# Side-chain substitutions in a minibinder against an exosortase-associated hydrolase

The starting design was an 81-residue minibinder modelled against Hydrolase 2, an exosortase A system-associated protein from Thalassotalea. The target sequence may represent one domain of the protein.

Target: MSIQGHFIASTKGRIFVSQFGNSKRDVAVLCLPSIAEELNLSRAVLAKQCQAFAQHGLDSFILDYFGTGDSEGEFEESSFNSWFGDVVSVGEWLQSLGYQKLIVLGVRVGALLLGVNQQKLHAQLPILGQIFWKPITSGKVFANQLIRIKQANQMMGNSSDKVNWRNEILAGNDTEIAGYVITKNFIEEIEAAVISAAIEWQSPVNWLELATQKITPATRKFAEASDVITVHTLHTPAFWQVPEVFDLPELSALGVTITHKLLGEY

Starting design: MEVFSKYEVNPEGVKKLLERYEKLKEELEKELKKKNPNPKEIKKIEFKIRKVKFKLEYKLYQLLSSNFFNEKEFEEILKRI

Predicted starting complex, target first:
Amino acid sequence: MSIQGHFIASTKGRIFVSQFGNSKRDVAVLCLPSIAEELNLSRAVLAKQCQAFAQHGLDSFILDYFGTGDSEGEFEESSFNSWFGDVVSVGEWLQSLGYQKLIVLGVRVGALLLGVNQQKLHAQLPILGQIFWKPITSGKVFANQLIRIKQANQMMGNSSDKVNWRNEILAGNDTEIAGYVITKNFIEEIEAAVISAAIEWQSPVNWLELATQKITPATRKFAEASDVITVHTLHTPAFWQVPEVFDLPELSALGVTITHKLLGEY
Amino acid sequence: MEVFSKYEVNPEGVKKLLERYEKLKEELEKELKKKNPNPKEIKKIEFKIRKVKFKLEYKLYQLLSSNFFNEKEFEEILKRI
Repeated sequence: MSIQGHFIASTKGRIFVSQFGNSKRDVAVLCLPSIAEELNLSRAVLAKQCQAFAQHGLDSFILDYFGTGDSEGEFEESSFNSWFGDVVSVGEWLQSLGYQKLIVLGVRVGALLLGVNQQKLHAQLPILGQIFWKPITSGKVFANQLIRIKQANQMMGNSSDKVNWRNEILAGNDTEIAGYVITKNFIEEIEAAVISAAIEWQSPVNWLELATQKITPATRKFAEASDVITVHTLHTPAFWQVPEVFDLPELSALGVTITHKLLGEY
Repeated sequence: MEVFSKYEVNPEGVKKLLERYEKLKEELEKELKKKNPNPKEIKKIEFKIRKVKFKLEYKLYQLLSSNFFNEKEFEEILKRI
């Protein structure tokens, strides 16, 4: 099976998009990956989901944000807020190809990006429904994960200096973490990104609570606040943070079932 | 809207990234073997190596589900980096 690649023009430069399937149905799934280490570690599982969509005649697309993956630019030239422009650019490109409706699938930070842009998303693109893979609801969680990587690497390098890397970045001292140059603007934007439980969801949301046996208190709060959220629990490995090879057919099958329900093909 | 080209995702990009990774490792060794190695140059080369390594890992995971590699081949390449 081949995966087709495309470079399309976006707001800051050309971005890479992976295409799975070529059915020419009028609906596609647009996938928003996570970033940093999670981008790499979740990629194969996300690609297997997209292959499952293709096997059921549903085209899907995984975008690489500007400054990430195979897209143009460096990470420090991008910003969390600017990545929504990439989502719109790809969505408009898909419309130009004949896709009339989109299902969006957000992984972790990708789900955060969708969550904080609900009004703009639905105003600019014809969204049929949404799928969130273990969404991050507060950008401070991701920022803390990045900083912990730097601190852990510093300790392994036997430095005795206790640098507060968050304060260094916020002072304007760009800091390299695991191959990514992290800027003040990036930290400020990501930490300000929060999905409120009181937000108005404008299409069905299928919230996948992965890698846990029970719904977390945070997820329960969202589900209780809105009738359009359906929570699905599936006890998977936390594949986005574990450098292993995973085959998760129950996850792929769940994704297909959700898309059939959204399409009214149940 | 501008689309530059369609192409299949394939292992050729992995080969080019591996070659770049190996060249950067050689550059690092050359700098470390100098009579007076420049710490600023060492850090610069090390950063480039980390960038290429993470891009390479991205490509390897991207290709894993396309049947270009089996698990053993994937693990062997990952060990090299």

All structures and binding effects described here were inferred by computation, not observed in experiments.

The binder's first strand paired with the target's edge strand around G5 and F7. Its second helix lay across target residues L39 to Q51 and reached the acidic side chains D70, E74 and E176, while its third helix touched the target's V245. Substitutions always refer to the binder, and each mutant was made from, and compared with, the best design so far.

1. M1T changed the binder's first residue, which rested on the target's W93. The substitution was predicted to be beneficial and was carried forward. Threonine still touched W93, and binder Q62 gained a hydrogen bond to target D70. A long side chain seemed unnecessary here, although the local contacts did not explain the gain.

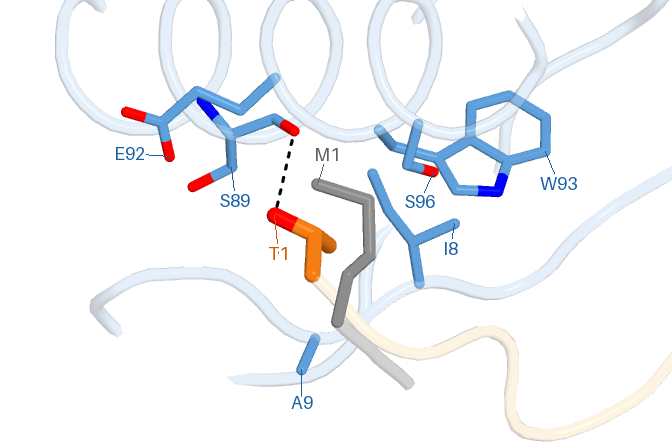
M1T near target residues I8, A9 and W93, with the old side chain gray, the new one orange and the target's residues blue. Here and below, any dashes link polar atoms that lie close in one sampled model; a bond that most other predictions lack is treated as absent in the text.

2. K51P+L64M altered two positions in the second helix: K51 formed a salt bridge with target E74, and L64 lay against target A44 and V245. The pair was predicted to be strongly deleterious, and no reliable complex emerged. Proline removes the charge and lacks the backbone NH that a helix needs, making it the likelier cause, but the two effects were not separated.

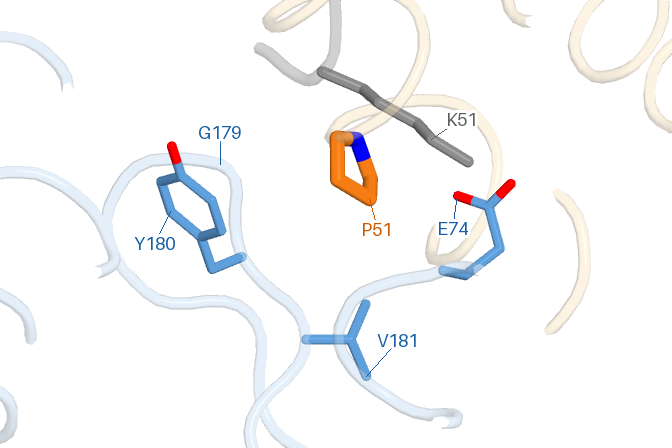
K51P beside target residues E74, G179, Y180 and V181.

3. R50V replaced an arginine that paired with target E176 and touched A178. This mutant was predicted to be highly deleterious, leaving the binder's placement uncertain. Valine is short, uncharged and poorly suited to helices, so the position probably needed arginine's reach and positive charge.

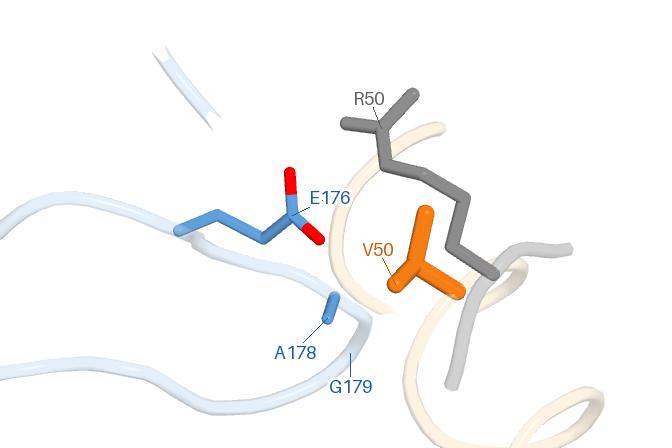
R50V with target residues E176, A178 and G179.

4. E57D shortened a glutamate in the second helix that only grazed target N40. Although it preserved the charge, the change was predicted to be severely deleterious, with no convincing binding mode. So faint a contact could not explain this. Aspartate's weaker preference for helices may have contributed.

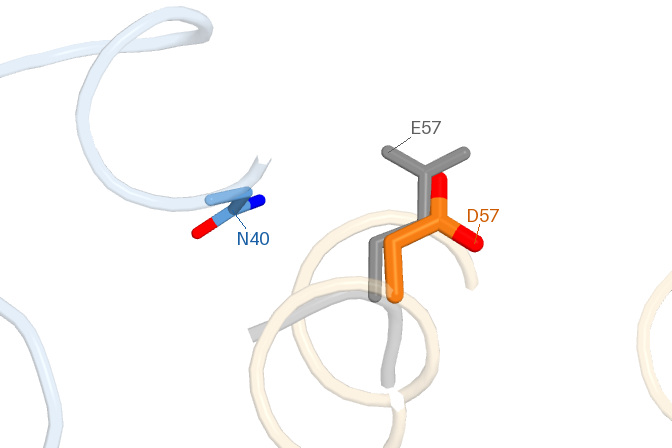
E57D near target N40, with the mutant superimposed on the earlier design's pose.

5. Y7F removed the hydroxyl from a tyrosine whose backbone paired with target G5 and whose ring lay against target F7 and F16. The effect was predicted to be deleterious. Phenylalanine kept all these interactions, and binder F54 gained contact with target E37. The hydroxyl apparently mattered, but the contacts did not show why.

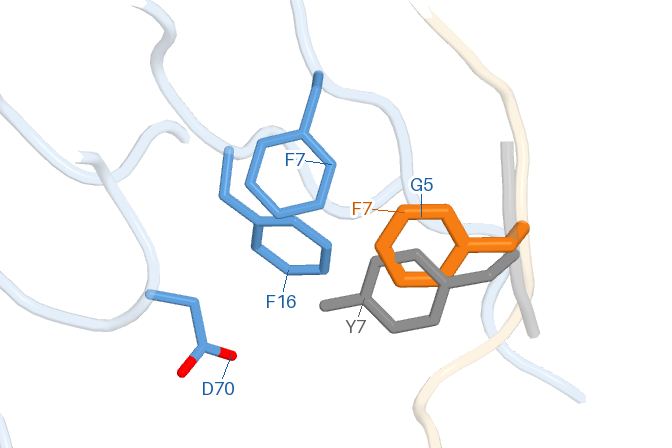
Y7F among target residues G5, F7, F16 and D70.

6. E2W+L64E changed E2, which made a backbone hydrogen bond with target A9, and L64, the neighbour of target A44 and V245. Together they were predicted to be strongly deleterious, and the binder found no dependable position. A carboxylate against a nonpolar patch is usually costly, but the bulky tryptophan could also have disturbed the strand pairing.

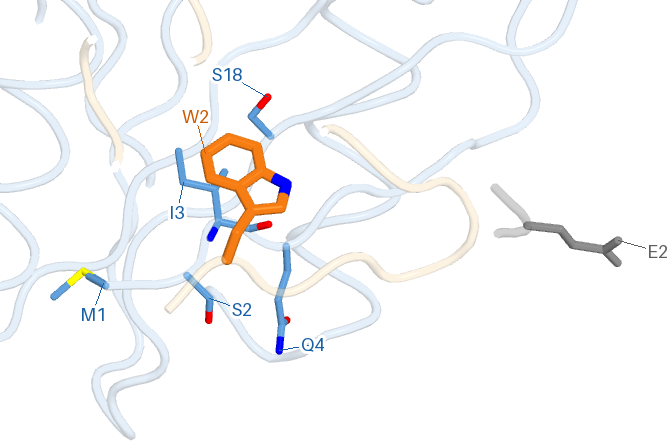
E2W with target residues M1, S2, I3 and Q4, the mutant overlaid on the earlier design's pose.

7. F4I+Y58S replaced two aromatic residues. F4 paired with the backbone of target F7 and touched I8, A9 and R14. Y58 sat among target L39, R43, G69 and D70 and hydrogen-bonded to R43 and D64. The combination was predicted to be very deleterious, yielding no trustworthy complex. Serine could hardly fill the tyrosine's space or reach its partners, though isoleucine may have shared the blame.

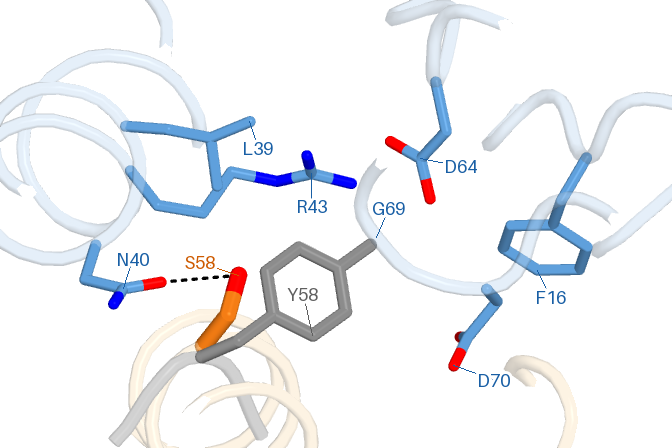
Y58S among target residues L39, R43, D64, G69 and D70.

8. Y7L put an aliphatic side chain in place of the ring that met target F7 and F16. Leucine was predicted to be strongly deleterious, and the docking became uncertain. Since phenylalanine had at least preserved the complex, this pair of target rings probably favored a flat aromatic partner, with tyrosine the best of those tried.

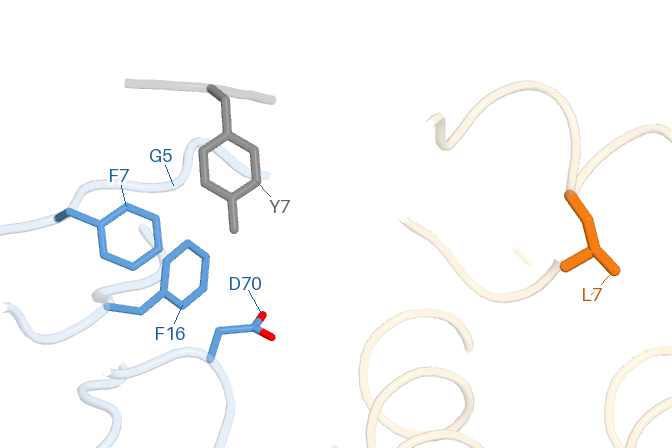
Y7L beside target residues G5, F7 and F16, with the mutant placed on the earlier design's pose.

9. F54N exchanged a ring in the second helix for a small amide. F54 had touched target A36, N40 and Y180, with a backbone hydrogen bond to N40. The substitution was predicted to be strongly beneficial and was kept. Asparagine retained the N40 bond and the Y180 contact, and added a hydrogen bond to the backbone of target A178. Elsewhere, binder Y61 bonded to the backbone of target E244, and binder S66 touched target I3. A compact polar group probably suited the exposed loop backbone better than a large nonpolar ring and let the helix settle.

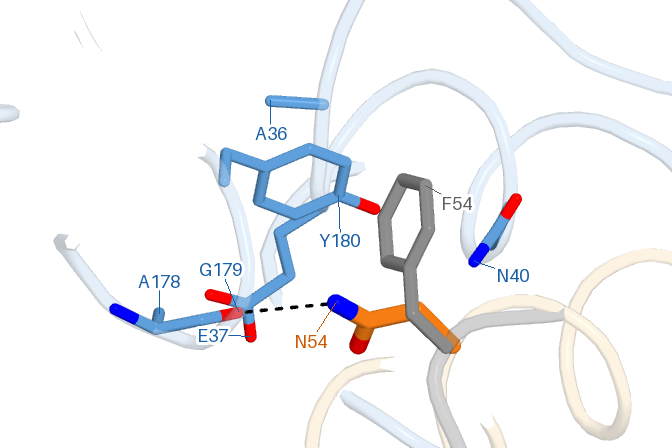
F54N with target residues A36, N40, A178, G179 and Y180.

10. N54H+K59R changed that asparagine, with its links to target N40, A178 and Y180, and the lysine that formed a salt bridge with target D70. This mutant was predicted to be deleterious. Arginine kept the salt bridge, while histidine bonded to the backbone of target G179 instead of A178. Binder Y58 gained a hydrogen bond to D70, but binder E57 came close to the like-charged target E37. Binder S5 and V9 lost their backbone bonds to target F7 and I3, and binder S66 also left I3. The larger histidine may have shifted the binder, although arginine's part was not isolated.

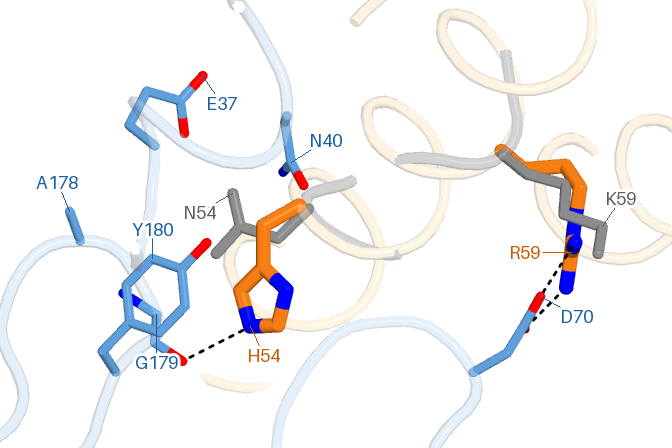
N54H+K59R with target residues E37, N40, D70, A178, G179 and Y180.

11. Y58F removed the hydroxyl from the tyrosine that nestled among target L39, R43, D64, G69 and D70 and hydrogen-bonded to R43 and D64. The change was predicted to be severely deleterious, and no credible arrangement remained. The ring alone was evidently insufficient, probably because it would cover charged groups without satisfying them. This also fitted the result for the mutant containing Y58S.

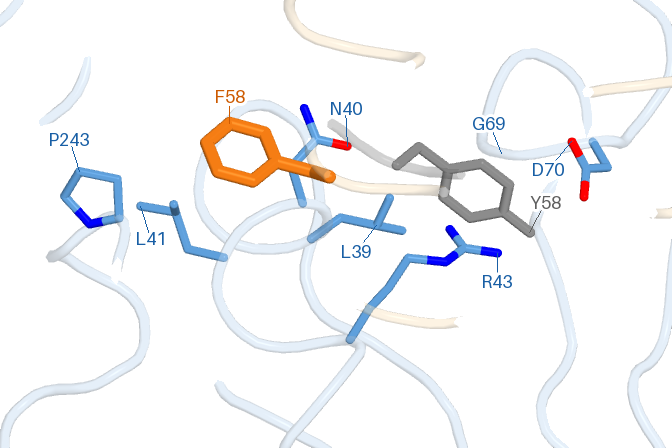
Y58F among target residues L39, R43, G69 and D70.

12. V3I+E8M altered both ends of the binder's strand, where V3 brushed target F7 and I8, and E8 touched target S2. The pair was predicted to be neutral and was not kept. Isoleucine made no lasting contact, while methionine reached target F16. Binder F4 and K6 lost contact with target I8 and H6, respectively, and binder S5 lost its backbone bond to target F7. The new nonpolar contact may have offset these losses.

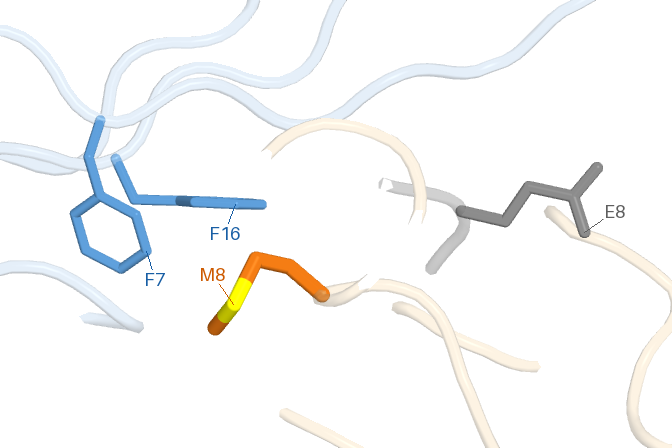
E8M near target residues F7 and F16, with the earlier binder superimposed on the new pose.

13. F4S+E75Y changed F4, which paired with target F7 and touched I8, and E75, a third-helix residue with no persistent target contact. This combination was predicted to be beneficial and was carried forward. Serine touched target I8 and W93 but lacked the backbone bond to F7. Tyrosine lay against target E244 and V245 and hydrogen-bonded to the V245 backbone, while binder Y61 gained contact with target R43. Extending the interface along this loop was a plausible source of the gain, but neither substitution was tested alone.

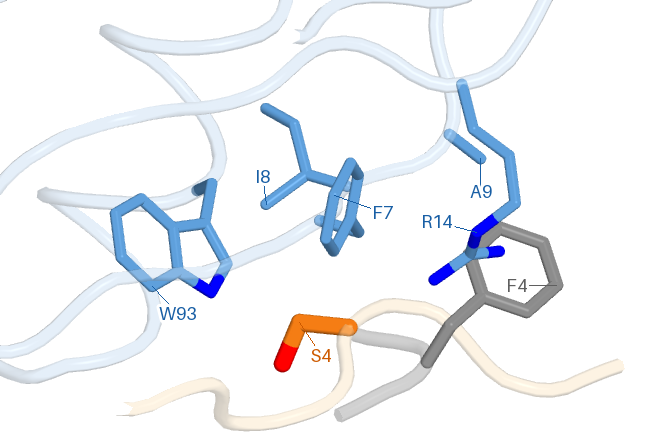
F4S with target residues F7, I8, A9, R14 and W93.

14. S4G+F47L removed the serine side chain next to target I8 and W93 and replaced the ring resting on target E176, G179 and V181. The result was predicted to be neutral, so the best design so far stood. Leucine kept the ring's contacts. Glycine lost the serine's contacts but formed a backbone bond to target F7, as binder S5 lost its own. Binder T1 gained contacts with target F7 and R14, and binder V3 with target I8. The strand seemed able to readjust, and position 47 apparently did not require an aromatic ring.

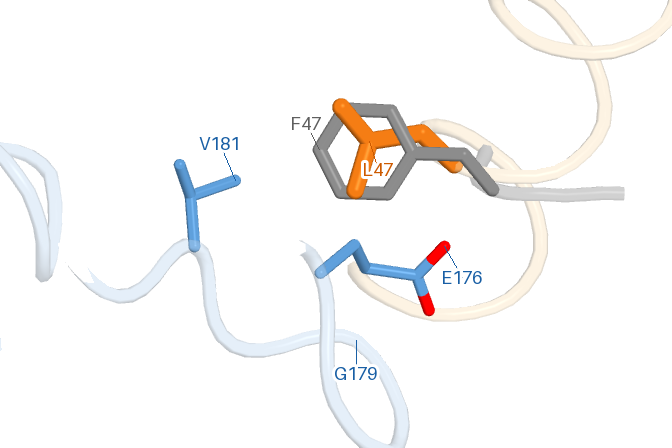
F47L against target residues E176, G179 and V181.

The best design overall was mutant 13, which carried M1T+F4S+F54N+E75Y. It was predicted to be far better than the starting design, with a confidently modelled interface.

Final design: TEVSSKYEVNPEGVKKLLERYEKLKEELEKELKKKNPNPKEIKKIEFKIRKVKNKLEYKLYQLLSSNFFNEKEFYEILKRI

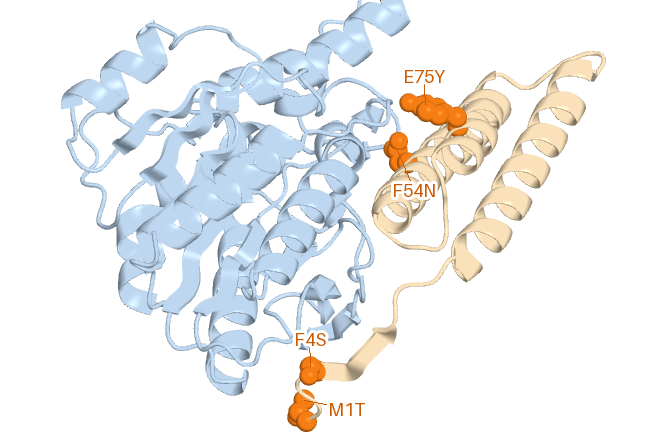
The final complex, with the target pale blue, the binder pale orange and the side chains that differ from the start as orange spheres.

For this target, the predictions favored a paired edge strand alongside a helix rich in specific polar contacts. The binder needed tyrosine at position 7, against target F7 and F16, and at 58, where the hydroxyl could meet target R43 and D64. A small amide at 54 suited the target backbone at A178, and arginine at 50 matched target E176. Lysines at binder positions 51 and 59 complemented target E74 and D70, while leucine at 64 and tyrosine at 75 covered target V245, though none of these was tested singly. Binder positions 3, 4, 8 and 47 appeared more tolerant.

The predictions argued against removing either hydroxyl at 7 or 58, placing valine at 50, shortening E57 to aspartate or putting a bulky ring at 54. Proline within the second helix and a charge at 64 were also suspect, on the weaker evidence of double mutants.